The target is a bacterial NTP pyrophosphohydrolase MazG-like domain-containing protein.

Target sequence: MNKKTVSINELIKVCYAIARSKGWWDRRRSDAELIALMHSELSEALEALREHKPKEELAEELADCCIRIFDYCGRKKIDLERAILKKIEKNKNRPYRHGNKKY

Starting nanobody, numbered sequentially along the chain: QVQLQESGGGLVQPGGSLRLSCAASGSIFALVRGGWYRQTPGNQRELVATIKYRDITRYADSLKGRFTISRENAENTVYLQMNSLKPEDTAIYYCKYKTMGRNFGEERYWGQGTQVTVSS

Computed backbone of the complex, before any changes:
């Protein structure tokens, strides 16, 4: 049975390969514009919520945001998977609510 | 500051084709979504089609297969190819752009509309 999970690095490779094959990197864009386009997908997700769209449409907009981030990381050679794993480990070690002062 | 101008409307016989264009004046930092809507007298504007960056398209269910939304590589022009036109497609067609600025501010712009009339 094919229960193999797909890693973030694998998704990044796929997203970037598709983006290159479709010519989406042929036009020069600043990093600022690329970040703004990531932001725009979350804006689309918020619009879907405000308009009471089906959950499938919300999921599509969230997926679009992830795909833009992955494809950017593939293009810019950012090891996002490693960065996420480091942040997860750091968060596991944070005090509960910043150490909850007793007194 | 950004103004949208539709073109390509007019009178056409049933079964004919038209291609609508929407062009923006002014500078657009990031075009988030382009779209076409249409309106008949006494009714609300209805969605025809939208296109997001990376050519992700959506269509009204009743129009799927006859109309195609696309955009130019320059990214400030959005098109609507209308084939197999029917009298029921007679309406004013409006383009709408959603944009995002460098400060992540959102703006929405409507064109002035172009008449499409399908009649013998």
């Amino acid at each position: 049975m094919n229960k193999k999970t797909v890693s973030i690095n694998e998704l990044i490779k796929v997203c970037y390969a598709i983006a290159r094959s479709k010519g989406w990197w042929d036009r020069r864009r600043s990093d600022a514009e690329l970040i703004a386009l990531m932001h725009s997908e979350l804006s689309e997700a918020l619009e879907a919520l405000r308009e009471h769209k089906p959950k499938e449409e919300l999921a599509e907009e969230l997926a679009d945001c992830c795909i833009r981030i992955f494809d950017y990381c593939g293009r810019k050679k950012i090891d996002l998977e490693r960065a996420i794993l480091k942040k997860i480990e750091k968060n596991k070690n944070r005090p509960y609510r910043h150490g909850n002062k007793k007194y | 500051q950004v103004q949208l101008q539709e073109s390509g409307g007019g009178l056409v016989q049933p079964g004919g084709s038209l291609r609508l264009s929407c062009a923006a004046s002014g500078s657009i930092f990031a075009l988030v979504r382009g779209g076409w809507y249409r309106q008949t007298p006494g009714n609300q504007r209805e969605l025809v089609a939208t296109i997001k960056y990376r050519d992700i398209t959506r269509y009204a269910d009743s129009l799927k297969g006859r109309f195609t939304i696309s955009r130019e590589n320059a990214e400030n022009t959005v098109y609507l190819q209308m084939n197999s036109l029917k009298p029921e497609d007679t309406a004013i067609y409006y383009c709408k752009y959603k944009t995002m600025g460098r400060n992540f501010g959102e703006e929405r712009y409507w064109g002035q509309g172009t008449q499409v009339t399908v009649s013998s």

All structures and binding effects described here were computed, not measured.

Relative to the starting design, Y53S was predicted to strengthen the interaction. In the binder's CDR2, tyrosine had hydrogen-bonded to target R29 and rested against R29, L37 and R68. Serine gave those up for a hydrogen bond to R68, suggesting that a small polar group suited this spot better than a bulky ring. This variant became the incumbent.

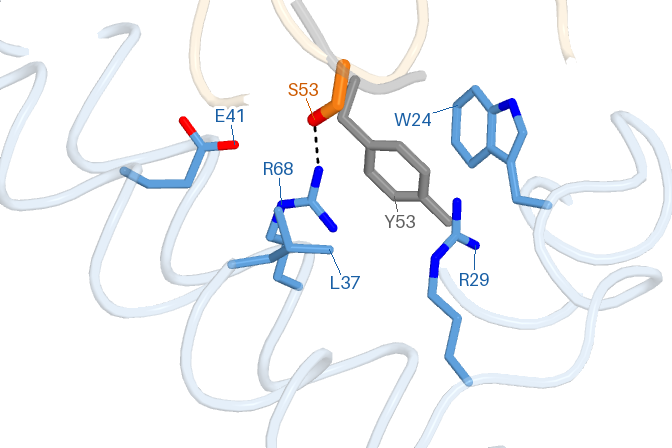
Y53S near target R29, L37 and R68, with the old side chain gray, the new one orange and target residues blue. Here and below, any dashes link polar atoms that lie close in one sampled model; the description keeps to bonds found in a majority of the models.

The F29Y/R54L variant may well bind less tightly than the incumbent, according to the prediction. F29 in CDR1 had lain against target A32 and E33, while R54 in CDR2 had contacted target W24 and R68 and formed a salt bridge with D71. Leucine cannot supply that bridge, but the variant could not be placed reliably, and neither swap could be singled out.

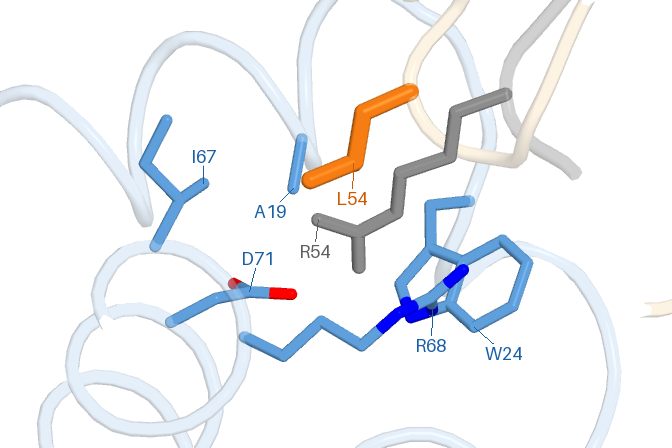
R54L beside target W24, R68 and D71.

With F29R/K98N, modelled recognition of the target was far poorer than in the incumbent. K98 in CDR3 had hydrogen-bonded to target S43 and paired with E44 and E47. The swaps removed both this positive charge and the ring at binder position 29, and either loss might have mattered. No dependable binding geometry emerged.

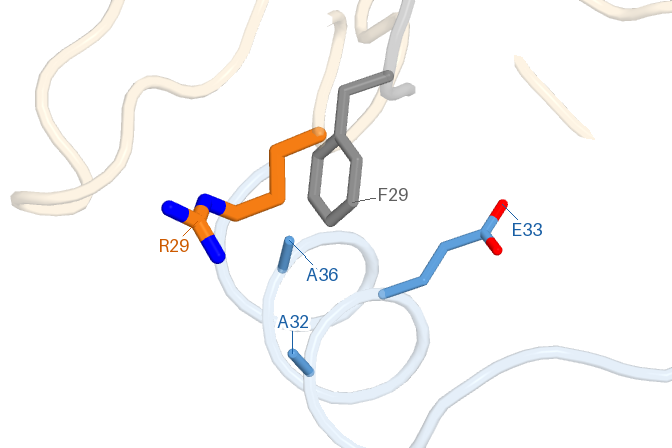
F29R beside target A32, E33 and A36.

F29I was classed as reducing predicted affinity. Its placement was uncertain, but the lone swap showed that hydrophobicity was not enough here. A flat ring probably covered the helix surface at target A32 and E33 better than a branched side chain could.

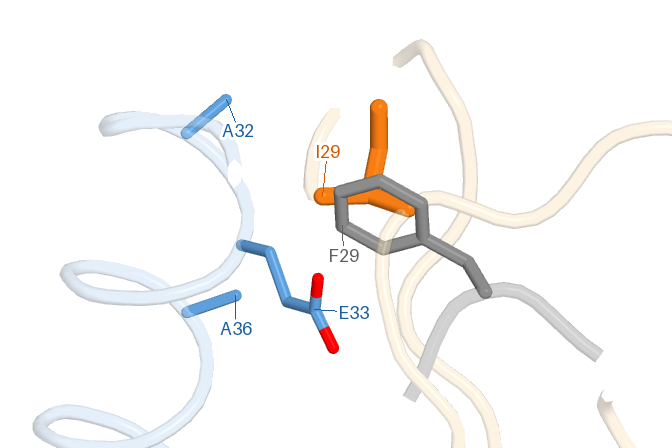
F29I beside target A32, E33 and A36.

Against the incumbent, L31I/R54L/F104A weakened the computed interaction. Binder L31 had only grazed target L37, whereas F104 in CDR3 had covered target I35, A36 and H39. Losing that ring or the R54 bridge to target D71 seemed likelier to matter than the conservative CDR1 swap, though the model gave no trustworthy arrangement to check.

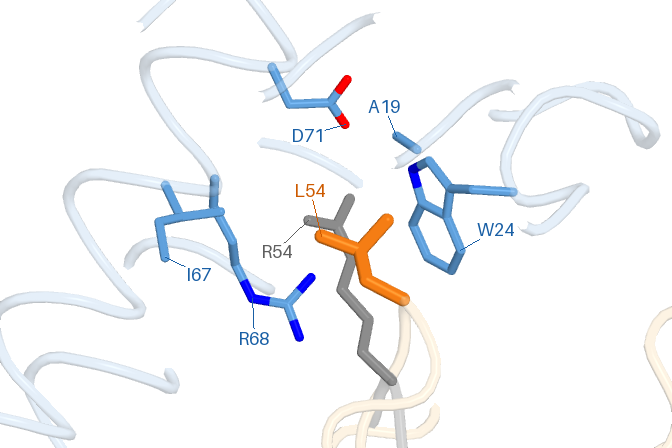
R54L among target W24, I67, R68 and D71.

The F29I/K98Q/M100Q variant was expected to bind much less tightly than the incumbent. M100 in CDR3 had nestled against target A36, H39 and S40, and glutamine made it more polar while also removing the charge of binder K98. The complex remained unresolved, but the drop exceeded that of F29I alone, implicating one or both CDR3 swaps.

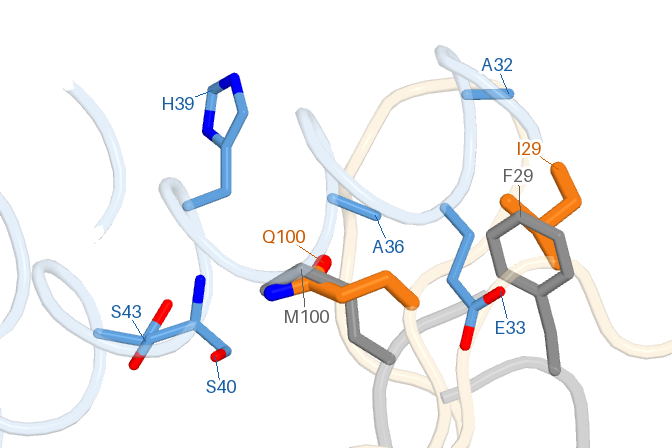
M100Q and F29I along target A32, E33, A36, H39 and S40.

In the S53N/M100S/F104K variant, predicted recognition fell below the incumbent's. Asparagine kept the hydrogen bond to target R68. However, binder S100 only brushed target A36, and K104 made no lasting contact. The loss of nonpolar cover over target I35, A36 and H39 was the likeliest explanation.

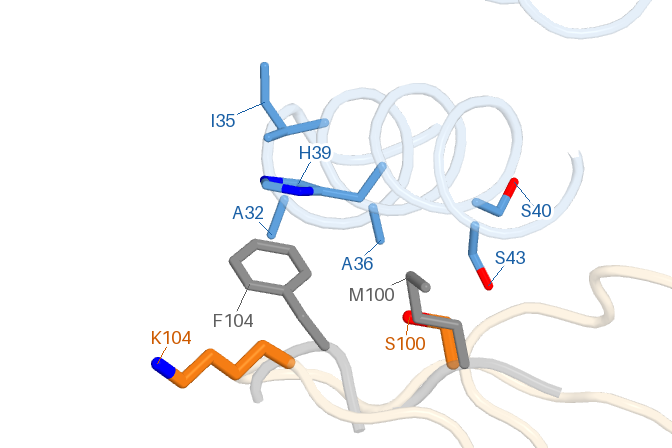
M100S and F104K near target I35, A36, H39 and S40.

I56S/E106A came out as affinity-enhancing in the prediction. In CDR2, serine lost the faint touch of I56 on target D64. In CDR3, alanine reduced a hydrogen bond with target S43 to a light contact, while binder F29 gained contact with target A36. Removing a negative charge near an acidic surface may have helped, although the swaps were not separated. Both were carried forward in the new incumbent.

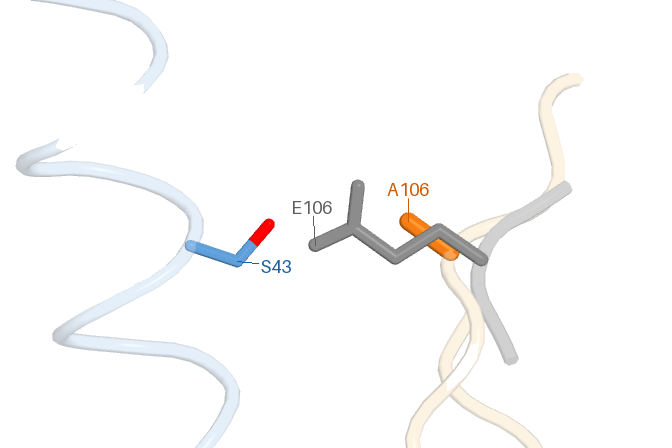
E106A beside target S43.

F29K/A30W/A106S made the modelled interaction weaker than the incumbent's. In CDR1, tryptophan exchanged alanine's contact with target L37 for contacts with E33 and A36, including a hydrogen bond to E33. Binder S106 still just reached target S43. But K29 had no stable partner and F104 lost target I35, losses that apparently outweighed what the new ring offered.

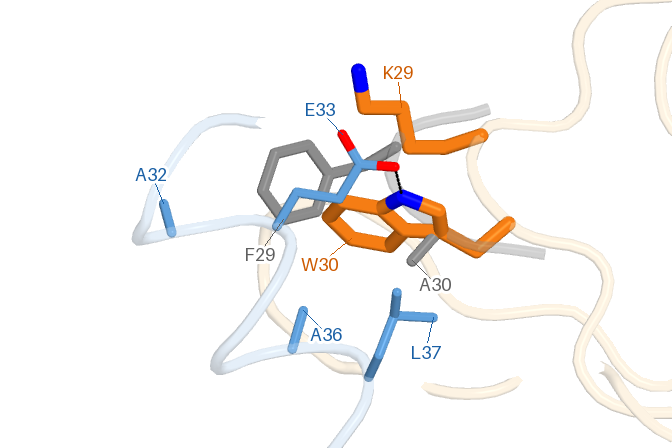
A30W and F29K near target A32, E33, A36 and L37.

The R33F/K52V/S53V variant was predicted to bind far less tightly than the incumbent. R33 in CDR1 had formed salt bridges with target E44 and E47, K52 in CDR2 with target E41, E61 and D64, and S53 a hydrogen bond with target R68. Hydrophobic replacements could provide none of these and probably suited the charged surface badly. The model found no convincing way to seat the binder.

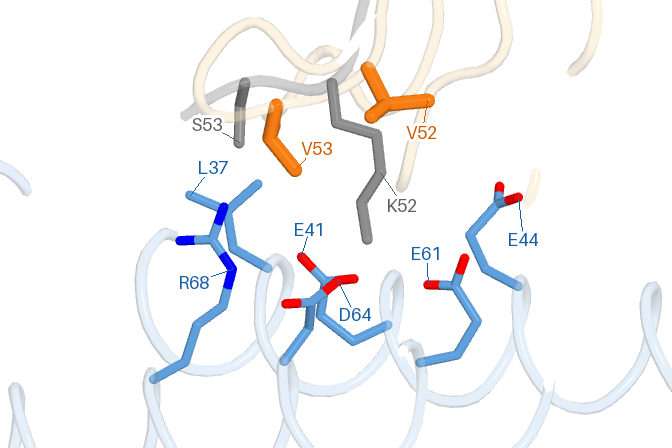
K52V and S53V near target E41, E61, D64 and R68.

For S53Y/R54Y/A106G, computed recognition was much poorer than for the incumbent. Binder Y53 leaned on target W24, R29 and R68, and Y54 met target W24 and I67 while hydrogen-bonding to D71. Binder G106 lost touch with target S43, and V32 with target E44. The added rings evidently did not compensate, perhaps because the serine's hydrogen bond and the arginine's salt bridge were both gone.

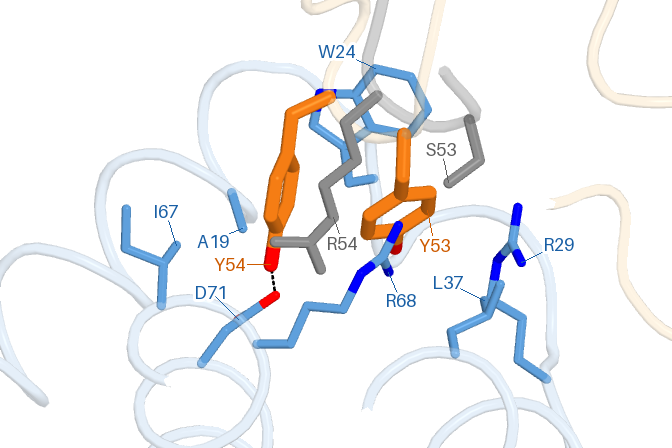
R54Y and S53Y among target W24, R29, I67, R68 and D71.

K52T fell into the affinity-reducing class of predictions. Lysine had lain along target E44 and reached the carboxylates of E41, E61 and D64, while the short, neutral threonine held none of them. Binder framework residue R71 also came near the like-charged target R29. The acidic cluster appeared to need a long, positive side chain.

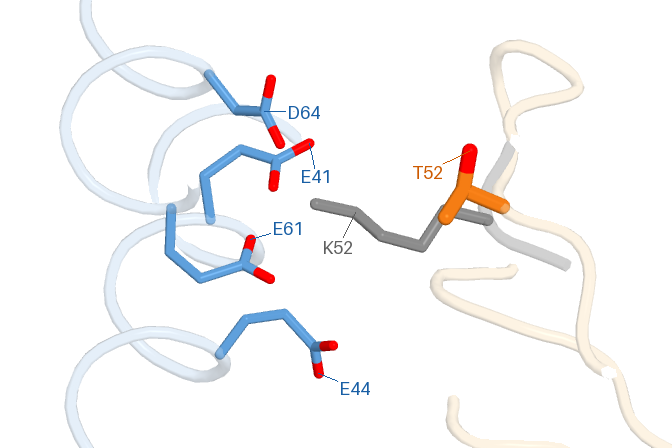
K52T facing target E41, E44, E61 and D64.

V32A/F104I/A106V left the predicted interaction about as strong as the incumbent's. In CDR1, alanine kept only a trace of valine's contact with target S40 and none with E44, though binder R33 now lay against that glutamate. Binder I104 retained target A36 and H39 but not I35, V106 skimmed target S43, and M100 lost target A36. These positions seemed to tolerate some nonpolar substitution, at least together, but the swaps were not kept.

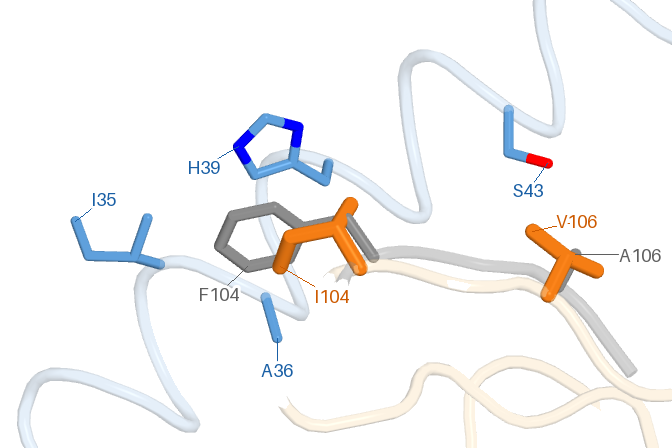
F104I and A106V near target I35, A36, H39 and S43.

Taken alone, R108Y may well bind as tightly as the incumbent, the modelling suggested. At the end of CDR3, a salt bridge to target E47 became a hydrogen bond. Charge seemed dispensable here, possibly because binder R33 and K98 already paired with that glutamate. The incumbent stayed.

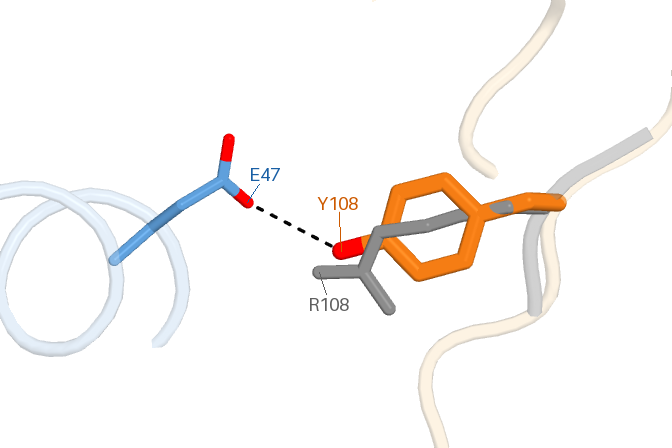
R108Y beside target E47.

In the G34Q/D55G/R108Y variant, predicted recognition improved over the incumbent. Binder Y108 again hydrogen-bonded to target E47, and M100 lost target A36. Neither position 34 in CDR1 nor 55 in CDR2 engaged the target steadily before or after, so the contacts did not explain the gain. As R108Y alone had been neutral, the other swaps probably contributed, perhaps through loop shape or the removal of negative charge. This became the incumbent, with all three retained.

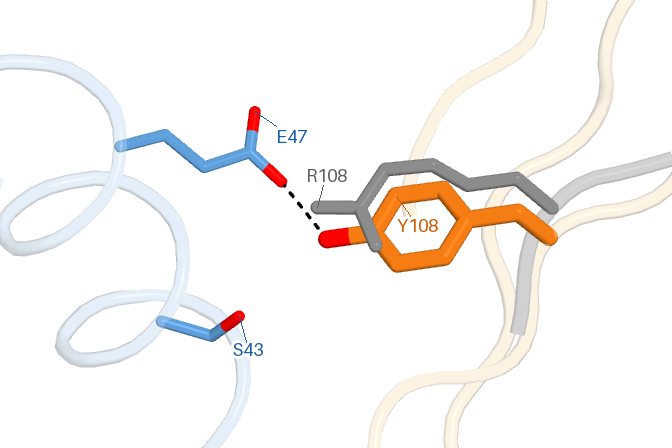
R108Y near target S43 and E47.

R54T was predicted to be strongly affinity-reducing. Threonine made only glancing contact with target E41 and R68, losing both W24 and the salt bridge to D71. Binder M100 regained target A36, to little apparent effect. Arginine's reach and charge seemed to be worth much more than any repulsion from nearby target R68.

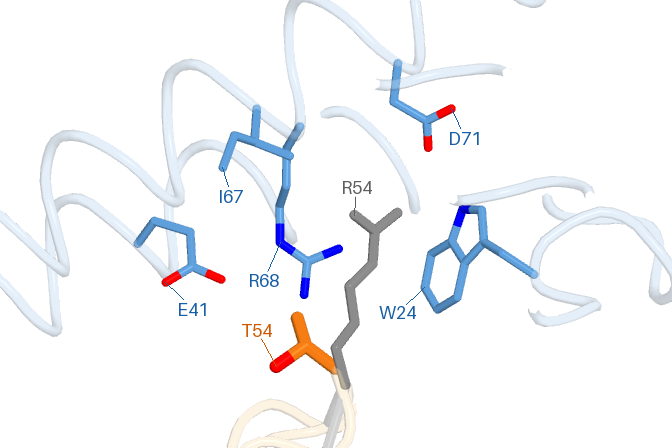
R54T near target W24, E41, R68 and D71.

Compared with the incumbent, M100Q weakened the modelled interaction. Methionine had rested on target H39 and S40, whereas glutamine sat against A36 and S40. Since the side chains are similar in length, the loss suggested a preference for nonpolar character or for contact with target H39.

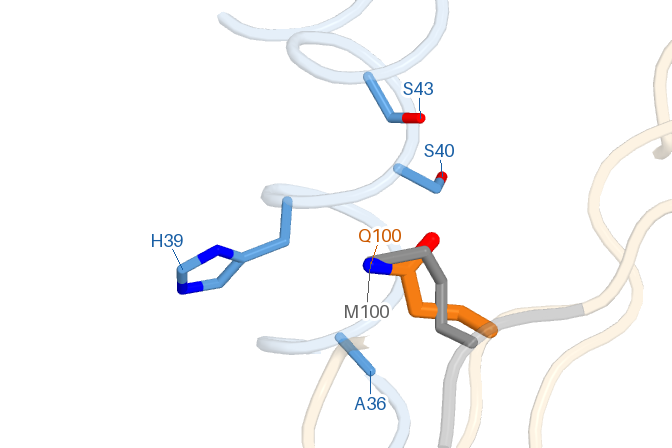
M100Q beside target A36, H39 and S40.

On its own, F29H was expected to bind less tightly than the incumbent. Histidine kept target E33 but lost A32 and A36, although binder M100 picked up the latter. A smaller, more polar ring probably covered these alanines less well than phenylalanine.

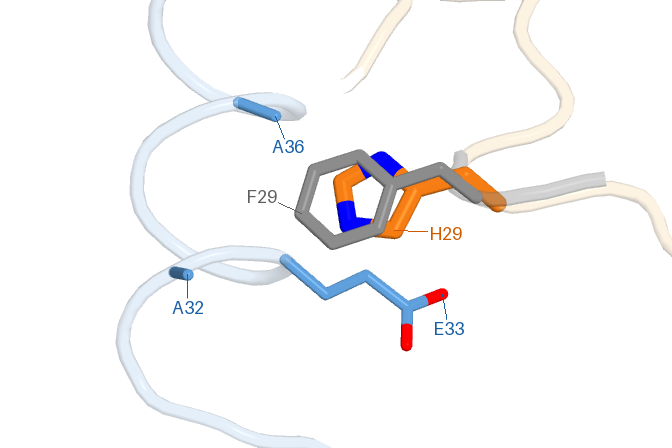
F29H beside target A32, E33 and A36.

With F29I/R54L/Y108W, computed recognition was far poorer than in the incumbent. Binder I29 scarcely reached target E33 and A36, L54 kept target W24 and R68 without bridging to D71, and W108 lost the hydrogen bond to target E47. Elsewhere, binder A30 gained target A36 and F104 lost target I35. Binder R58 lost its close fit against target E57 and its bridge to E60, and approached the like-charged target K53. The damage appeared to be spread across the interface.

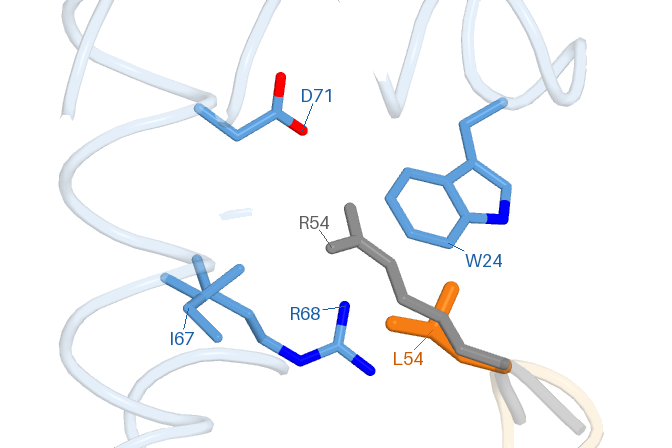
R54L beside target W24, I67, R68 and D71.

The best design overall carried G34Q/Y53S/D55G/I56S/E106A/R108Y. It was predicted to bind far better than the starting nanobody, with a confidently modelled interface.

Final sequence: QVQLQESGGGLVQPGGSLRLSCAASGSIFALVRQGWYRQTPGNQRELVATIKSRGSTRYADSLKGRFTISRENAENTVYLQMNSLKPEDTAIYYCKYKTMGRNFGAEYYWGQGTQVTVSS

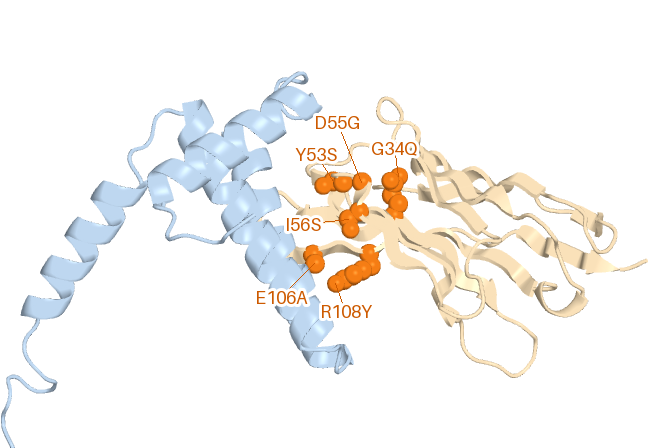
The whole final complex, with the target pale blue, the binder pale orange and side chains that differ from the start as orange spheres.

The predictions favored a binder that met this target's acidic helices with long, positive side chains. The clearest cases were binder R54, bridging to target D71 beside W24, and K52, reaching target E41, E61 and D64. Binder R33 and K98 paired with target E44 and E47 but were changed only alongside other swaps, and R58, paired with target E57 and E60, was never varied.

The target's stretch from A32 to S40 favored nonpolar cover: phenylalanine at binder position 29, methionine at 100 and a sizeable hydrophobic residue at 104, where isoleucine was tolerated in combination. Binder position 53 did better with a small hydrogen-bonding serine facing target R68 than with tyrosine, while 108 accepted either arginine or tyrosine against target E47. Removing the binder's acidic residues at 55 and 106 accompanied predicted gains, though neither swap was isolated. The changes to avoid, on these predictions, were shortening and neutralizing K52 or R54, replacing F29, and making the nonpolar CDR3 contacts polar.